The target was an F5/8 type C domain-containing protein from Cutaneotrichosporon.

Target sequence: MDQDLIPAGTTVHVPHTLVGTRRLSMLNDDDAGWTSTSTPTWINLRFPAPITASRIAITFHGGFVATSIILSASKKLAKVFPEDVNRRQVFQFPKTEMETLKLEMPGSTDNQGRITVYRVEVLE

Starting nanobody, numbered sequentially along the chain: QVKLEESGGGLVQAGGSLRLSCAASGRTSSIDNMGWFRQTPGKERELVAAILWDDGRTHYADSVKGRFTISRDNAKSTVYLQMNSLKPEDTAVYYCAAYDPVIERDYWGPGTQVTVSS

The two are predicted to dock like this:
């Protein structure tokens, strides 16, 4: 079952947000998205209760894609390498119970260091 | 609490230039980046250019790189968009926007029309 496990009440934390974009859009189907102002950057999800997951799905805007993502909870889970495409991309990590999930993104396919994320989902 | 007002729009021939201004007033101390967006009828607003307040770093849409320049004048609380080598495709309403990270909200100006004739 490919169901998004992110609970209601999850908060999203980012270091900076480019004008005209919203950090919370990445958890909702409102299509506004979030764009970083520079790289390195990060996204930290804080869940109101622990979840157990093994995959993450991320939708970027092509041309504004993280060249790598370091996924961590209480410890490092994985390093993954998105393709520079618009489509939803799914990445696996070891099945883990987590209260937070952090995505560190040191670089971008955009030469001005922008990363645009439309959606993040966390999967079983 | 922040008011933005654009000026400098108008009609110009292809290949010409225009300079847009956006004056910010009110409680502007929290604003950490500003930008210009444009919108044509039936389409979503799109980012044209943005400038980061702290370090002055700029961002541009690919379609305007090399032709448009965003800048700011901190003494006047004003941002500018210098538009050179204008094309009919640049015809749009141009909006100034500012982001306040404290209240997590954008402020928008009412917009100024730019029309580029061929």
């Amino acid at each position: 079952m490919d169901q998004d496990l992110i609970p209601a009440g999850t908060t999203v934390h980012v270091p900076h947000t480019l004008v005209g974009t919203r950090r919370l859009s990445m958890l909702n189907d409102d299509d506004a998205g979030w764009t970083s102002t520079s790289t390195p950057t990060w996204i930290n999800l804080r869940f109101p209760a622990p979840i157990t997951a093994s995959r993450i799905a991320i939708t970027f805007h092509g041309g504004f894609v993280a060249t790598s993502i370091i996924l961590s909870a209480s410890k490092k889970l994985a390093k993954v390498f998105p393709e520079d495409v618009n489509r939803r991309q799914v990445f696996q990590f070891p099945k883990t119970e987590m209260e937070t999930l952090k995505l560190e993104m040191p670089g971008s396919t955009d030469n001005q260091g922008r990363i645009t994320v439309y959606r993040v989902e966390v999967l079983e | 609490q922040v008011k933005l007002e654009e000026s400098g729009g108008g009609l110009v021939q292809a290949g010409g230039s225009l300079r847009l201004s956006c004056a910010a007033s009110g409680r502007t101390s929290s604003i950490d980046n500003m930008g210009w967006f444009r919108q044509t009828p039936g389409k979503e607003r799109e980012l044209v250019a943005a400038i980061l307040w702290d370090d002055g770093r700029t961002h541009y849409a690919d379609s305007v790189k090399g032709r448009f320049t965003i800048s700011r004048d901190n003494a006047k609380s004003t941002v500018y968009l210098q538009m050179n080598s204008l094309k009919p495709e640049d015809t749009a309403v141009y909006y100034c926007a500012a982001y306040d990270p404290v209240i997590e909200r954008d402020y928008w100006g009412p917009g100024t029309q730019v029309t580029v004739s061929s």

All structures and outcomes below were computed, and none has been checked by experiment.

## Trial 1: position 32

By the model's reckoning, the D32N variant was a weaker binder than the baseline, the starting nanobody. D32, in binder CDR1, only grazed target H16, and the neutral amide made no lasting contact. So marginal a change in contact did not explain the loss.

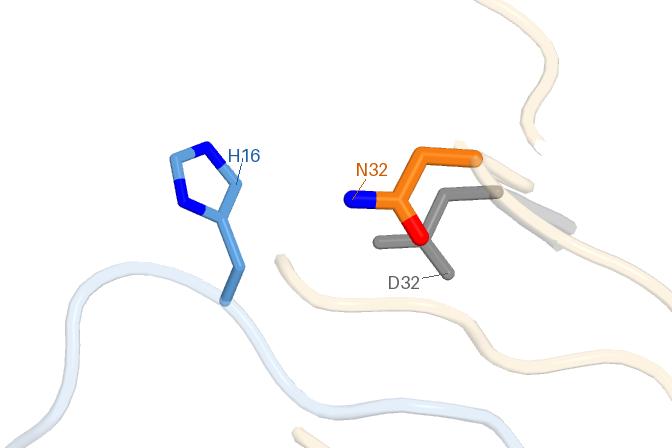
D32N near target H16, with the old side chain in gray, the new one in orange and the target's residues in blue. Only one of the repeated predictions is pictured each time, with dashes for its possible hydrogen bonds; a bond that most other predictions lack is treated as absent in the text.

## Trial 2: position 33

Predicted binding after N33S was greatly reduced. In CDR1, N33 had hydrogen-bonded to the backbone of target T17 and V19 and lain against L18 and V19. The variant could not be placed reliably, perhaps because serine is too short to reproduce the amide's bonds.

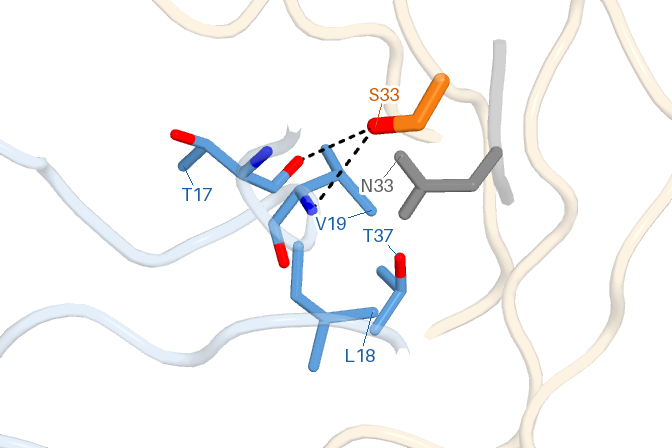
N33S with target T17, L18, V19 and T37.

## Trial 3: position 59

After H59F, the computed affinity was about the same. In CDR2, phenylalanine kept the histidine's packing against target Q112 and R114 and rested on T37 instead of bonding to its backbone. Binder Y60 also lost its backbone hydrogen bond to Q112. Ring packing may have offset the lost bonds, and H59 was retained.

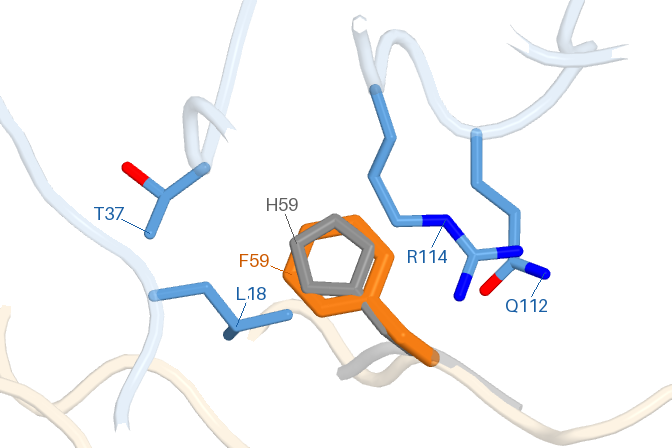
H59F with target L18, T37, Q112 and R114.

## Trial 4: position 106

Once D106Y was made, the binder was expected to grip the target far more loosely than the baseline did. D106, in CDR3, had bonded to the backbone of target G20 and formed a salt bridge with R22. No dependable complex emerged, suggesting that a bulky ring could not replace a short polar group so near the target's main chain.

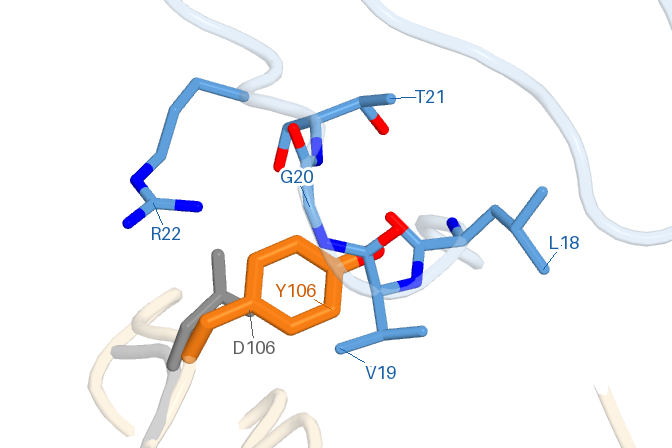
D106Y, laid onto the earlier design's pose, with target L18 through R22.

## Trial 5: positions 52 and 99

The model rated L52E+Y99N a far weaker binder than the baseline. L52 in CDR2 had rested on target T37, and Y99 in CDR3 on T17 and V19. The variant's position was uncertain. Both replacements traded packing surface for polarity, and either could have been responsible.

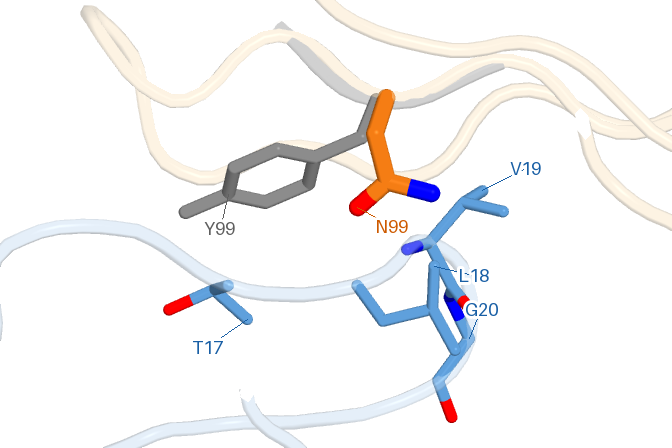
Y99N, laid onto the earlier design's pose, with target T17 through G20.

## Trial 6: positions 33 and 35

Modelled binding after N33W+G35R fell sharply. Tryptophan removed the amide that bonded to the backbone of target T17 and V19, while arginine put a long, charged chain where G35, also in CDR1, had just brushed V19. Crowding may explain the absence of a credible complex, but the two effects could not be separated.

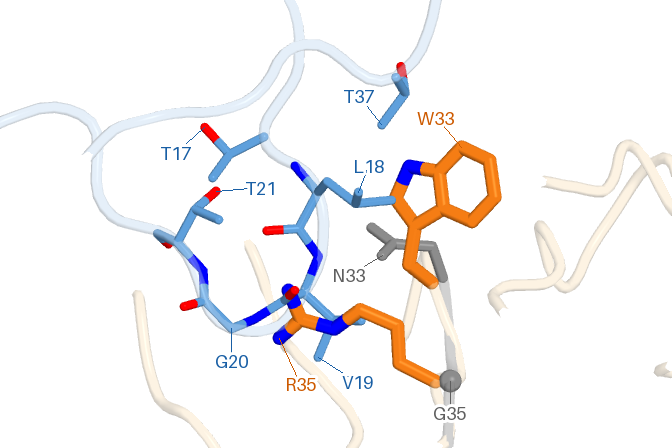
N33W+G35R, laid onto the earlier design's pose, with target T17 through T21 and T37.

## Trial 7: positions 50 and 99

After A50F+Y99F, the predicted affinity was much lower. A50 in CDR2 had lightly touched target L18, and Y99 had covered T17 and V19. The variant found no well-defined placement. A ring at 50 may have lacked room, although a cost from removing the tyrosine hydroxyl could not be excluded.

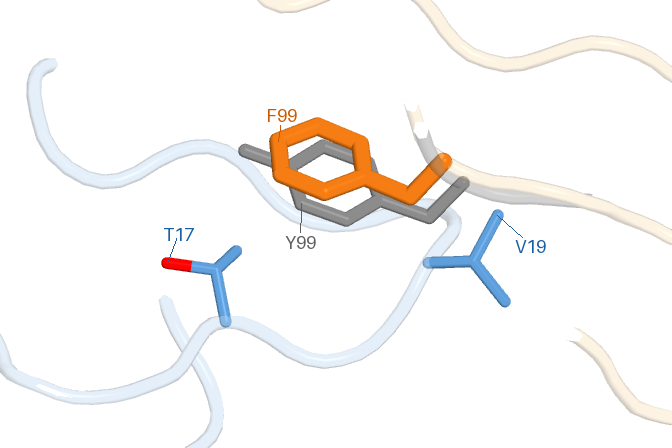
Y99F with target T17 and V19.

## Trial 8: position 32

With D32G in place, the binder was predicted to hold the target much less tightly than the baseline did. The complex became uncertain, which D32's faint contact with target H16 could not account for. Since asparagine had also fared worse, the aspartate may have helped to shape CDR1.

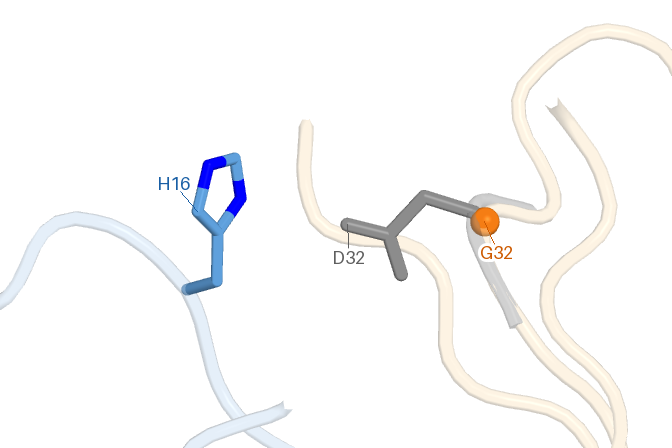
D32G near target H16.

## Trial 9: positions 99 and 104

According to the model, Y99R+E104L was a much weaker binder than the baseline, with no reliable binding mode. These CDR3 replacements removed the ring lying on target T17 and V19 and the acid that formed a salt bridge with R23. Added positive charge near the target's arginines may also have hurt, but neither replacement was tested alone.

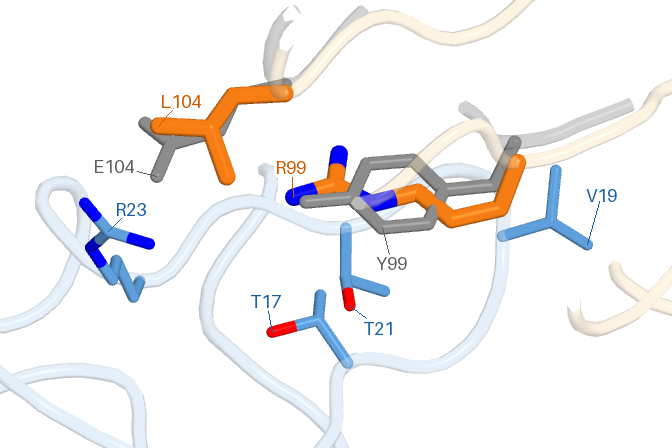
Y99R+E104L with target T17, V19, T21 and R23.

## Trial 10: position 106

Predicted binding after D106N improved greatly. Asparagine gave up the salt bridge with target R22, but bonded to the backbone of T21 as well as G20. Both it and binder framework residue W108 now packed against G20. Unlike a carboxylate, an amide can donate hydrogen bonds as well as accept them, which probably suited this exposed main chain. D106N was carried into the baseline.

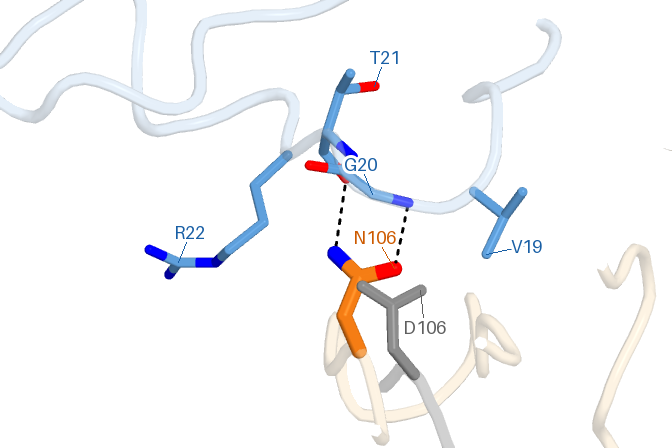
D106N with target V19, G20, T21 and R22.

## Trial 11: position 58

After T58M, the computed affinity was essentially unchanged. Threonine and methionine at this CDR2 position both merely skimmed target Q112, so the longer side chain apparently found nothing more to engage. The baseline kept T58.

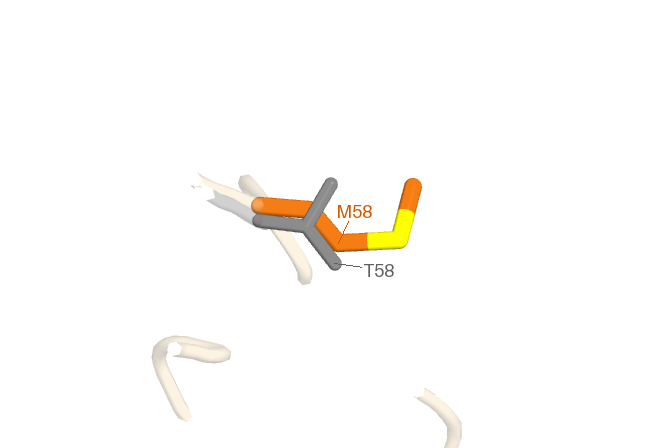
T58M, with no target residue close enough to be drawn.

## Trial 12: positions 52 and 54

Once L52I+D54H was introduced, the binder was expected to grip the target more tightly than the baseline did. Isoleucine preserved the packing on target T37. D54, also in CDR2, had made no stable contact, whereas H54 lay against target H16 and hydrogen-bonded to it. Binder R57 also settled against target S38. The new contacts plausibly contributed, although neither replacement could be credited alone. Both entered the baseline.

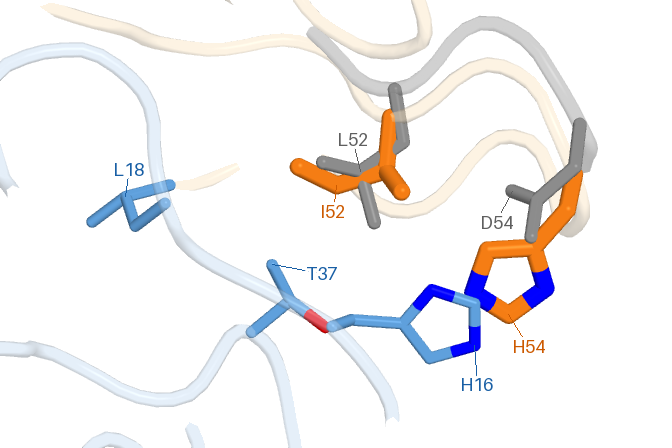
L52I+D54H with target H16, L18 and T37.

## Trial 13: position 33

By the model's estimate, N33L was a far weaker binder than the baseline, and its placement was unresolved. Leucine is close to asparagine in size, but its side chain cannot bond to the backbone of target T17 and V19. Together with N33S, this suggested a need for both reach and polarity.

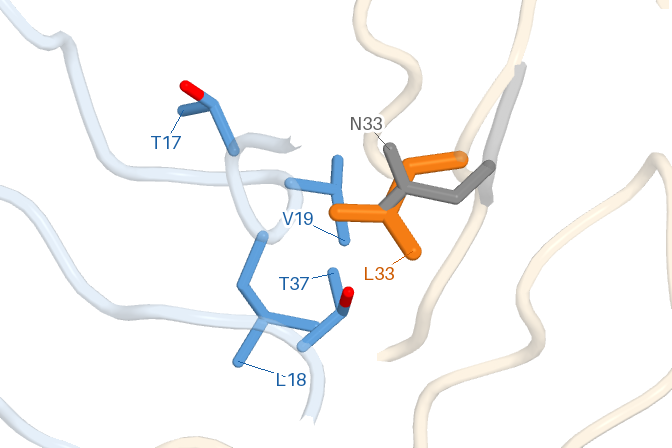
N33L, laid onto the earlier design's pose, with target T17, L18, V19 and T37.

## Trial 14: position 106

Computed binding after N106A was greatly reduced, and no trustworthy complex was obtained. Alanine lacks the amide that had bonded to the backbone of target G20 and T21. It adds no bulk, so the lost bonds were a likelier cause than crowding.

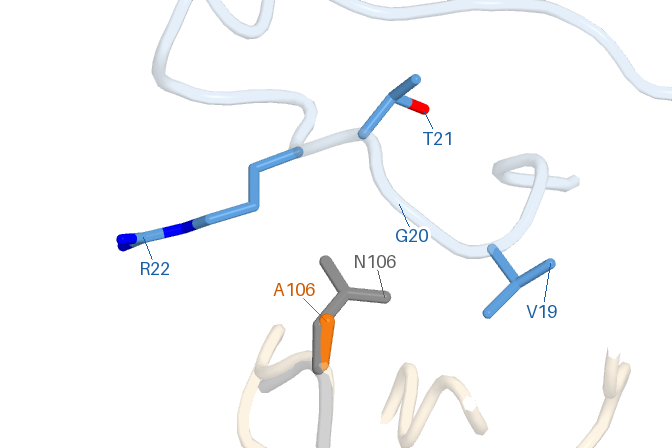
N106A, laid onto the earlier design's pose, with target V19 through R22.

## Trial 15: position 106

After N106F, the predicted affinity was far lower. Like tyrosine and alanine, phenylalanine left the binder without a clear position on the target. Hydrophobic surface apparently could not substitute for a short side chain bonding to the main chain at target G20 and T21.

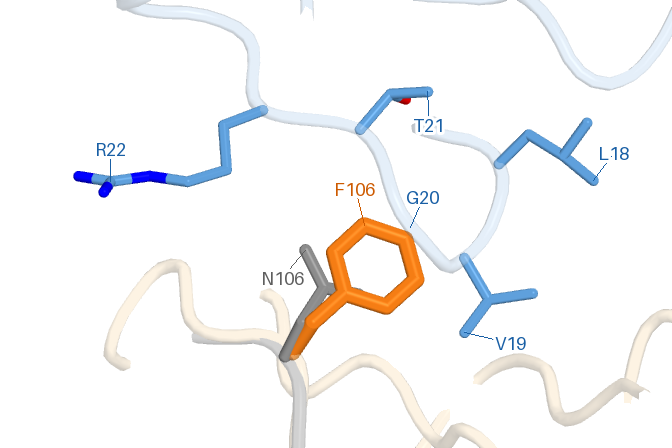
N106F, laid onto the earlier design's pose, with target L18 through R22.

## Trial 16: position 104

With E104D made, the binder was predicted to hold the target more firmly than the baseline did. In that baseline, E104 packed against target R23 and L24 and bonded to their backbone, but no longer formed its original salt bridge. Aspartate kept the backbone bonds, packed against R22 and R23, and restored the bridge to R23. Binder Y99 also gained a hydrogen bond to R23. The shorter acid probably fitted better against this helical segment, and it was carried forward.

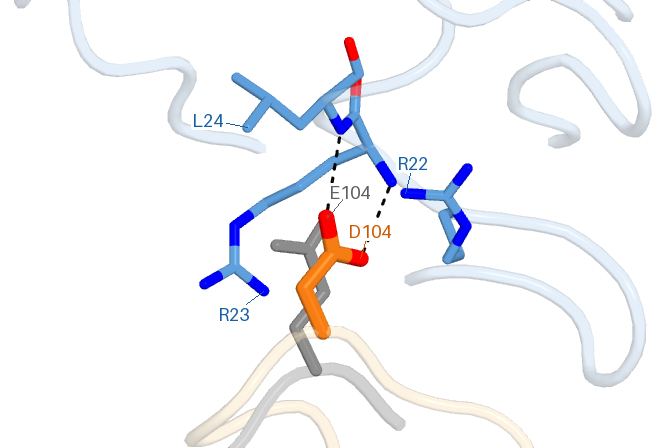
E104D with target R22, R23 and L24.

## Trial 17: positions 52 and 104

The model judged I52V+D104N a much weaker binder than the baseline. Valine still rested on target T37. N104 still packed against target R22 and R23 and bonded to both, but lost the R23 salt bridge and the bond to the L24 backbone. Binder H59 also lost a hydrogen bond to target Q112. Removal of the charge was a plausible cause, though the smaller valine may have contributed.

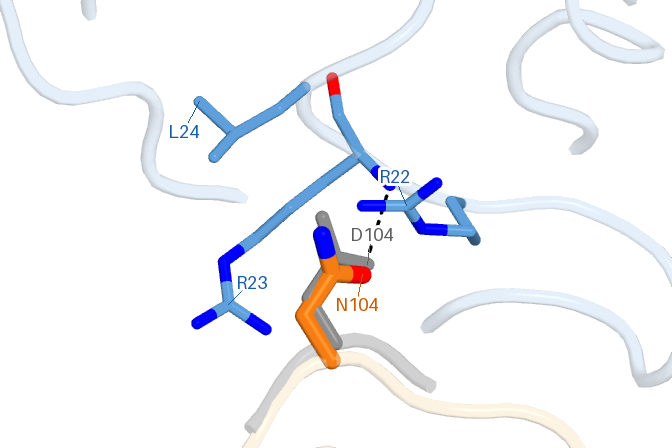
D104N with target R22, R23 and L24.

## Final design

The best design came from trial 16 and carried L52I+D54H+E104D+D106N. It was predicted to bind far better than the starting nanobody, with a confidently modelled interface.

Final sequence: QVKLEESGGGLVQAGGSLRLSCAASGRTSSIDNMGWFRQTPGKERELVAAIIWHDGRTHYADSVKGRFTISRDNAKSTVYLQMNSLKPEDTAVYYCAAYDPVIDRNYWGPGTQVTVSS

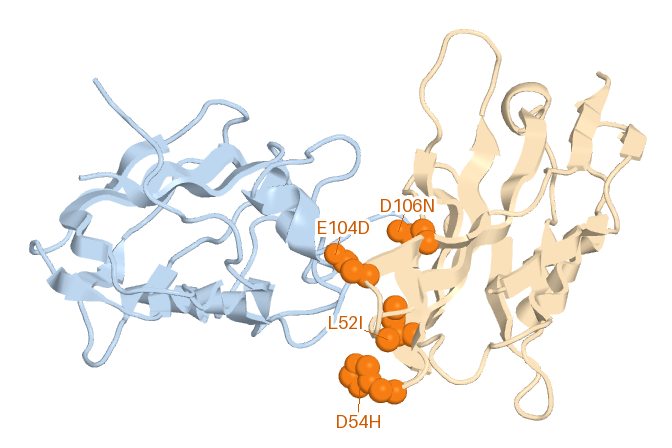
The final complex, with the target in pale blue, the binder in pale orange and the side chains that differ from the start as orange spheres.

## What the predictions favored

The predictions favored short polar side chains that bond to the target's main chain from T17 to L24. Asparagine suited binder position 33, against target T17 and V19, and position 106, against G20 and T21, where it outdid an aspartate with a salt bridge. At binder 104, a short acid facing target R23 did best.

Around these bonds, binder Y99, F37 and W108 packed against target T17, V19 and G20. In CDR2, the preferred combination placed isoleucine at 52 against target T37 and histidine at 54 against H16. Binder 59 accepted either histidine or phenylalanine against target Q112 and R114, and methionine at 58 made little difference.

The predictions argued against hydrophobic or undersized residues at binder 33 and 106, and against replacing D32 despite its slight contact. Bulk at 35 or 50, replacement of Y99 and loss of the charge at 104 were also disfavored, though less certainly, because each was tested only alongside another replacement.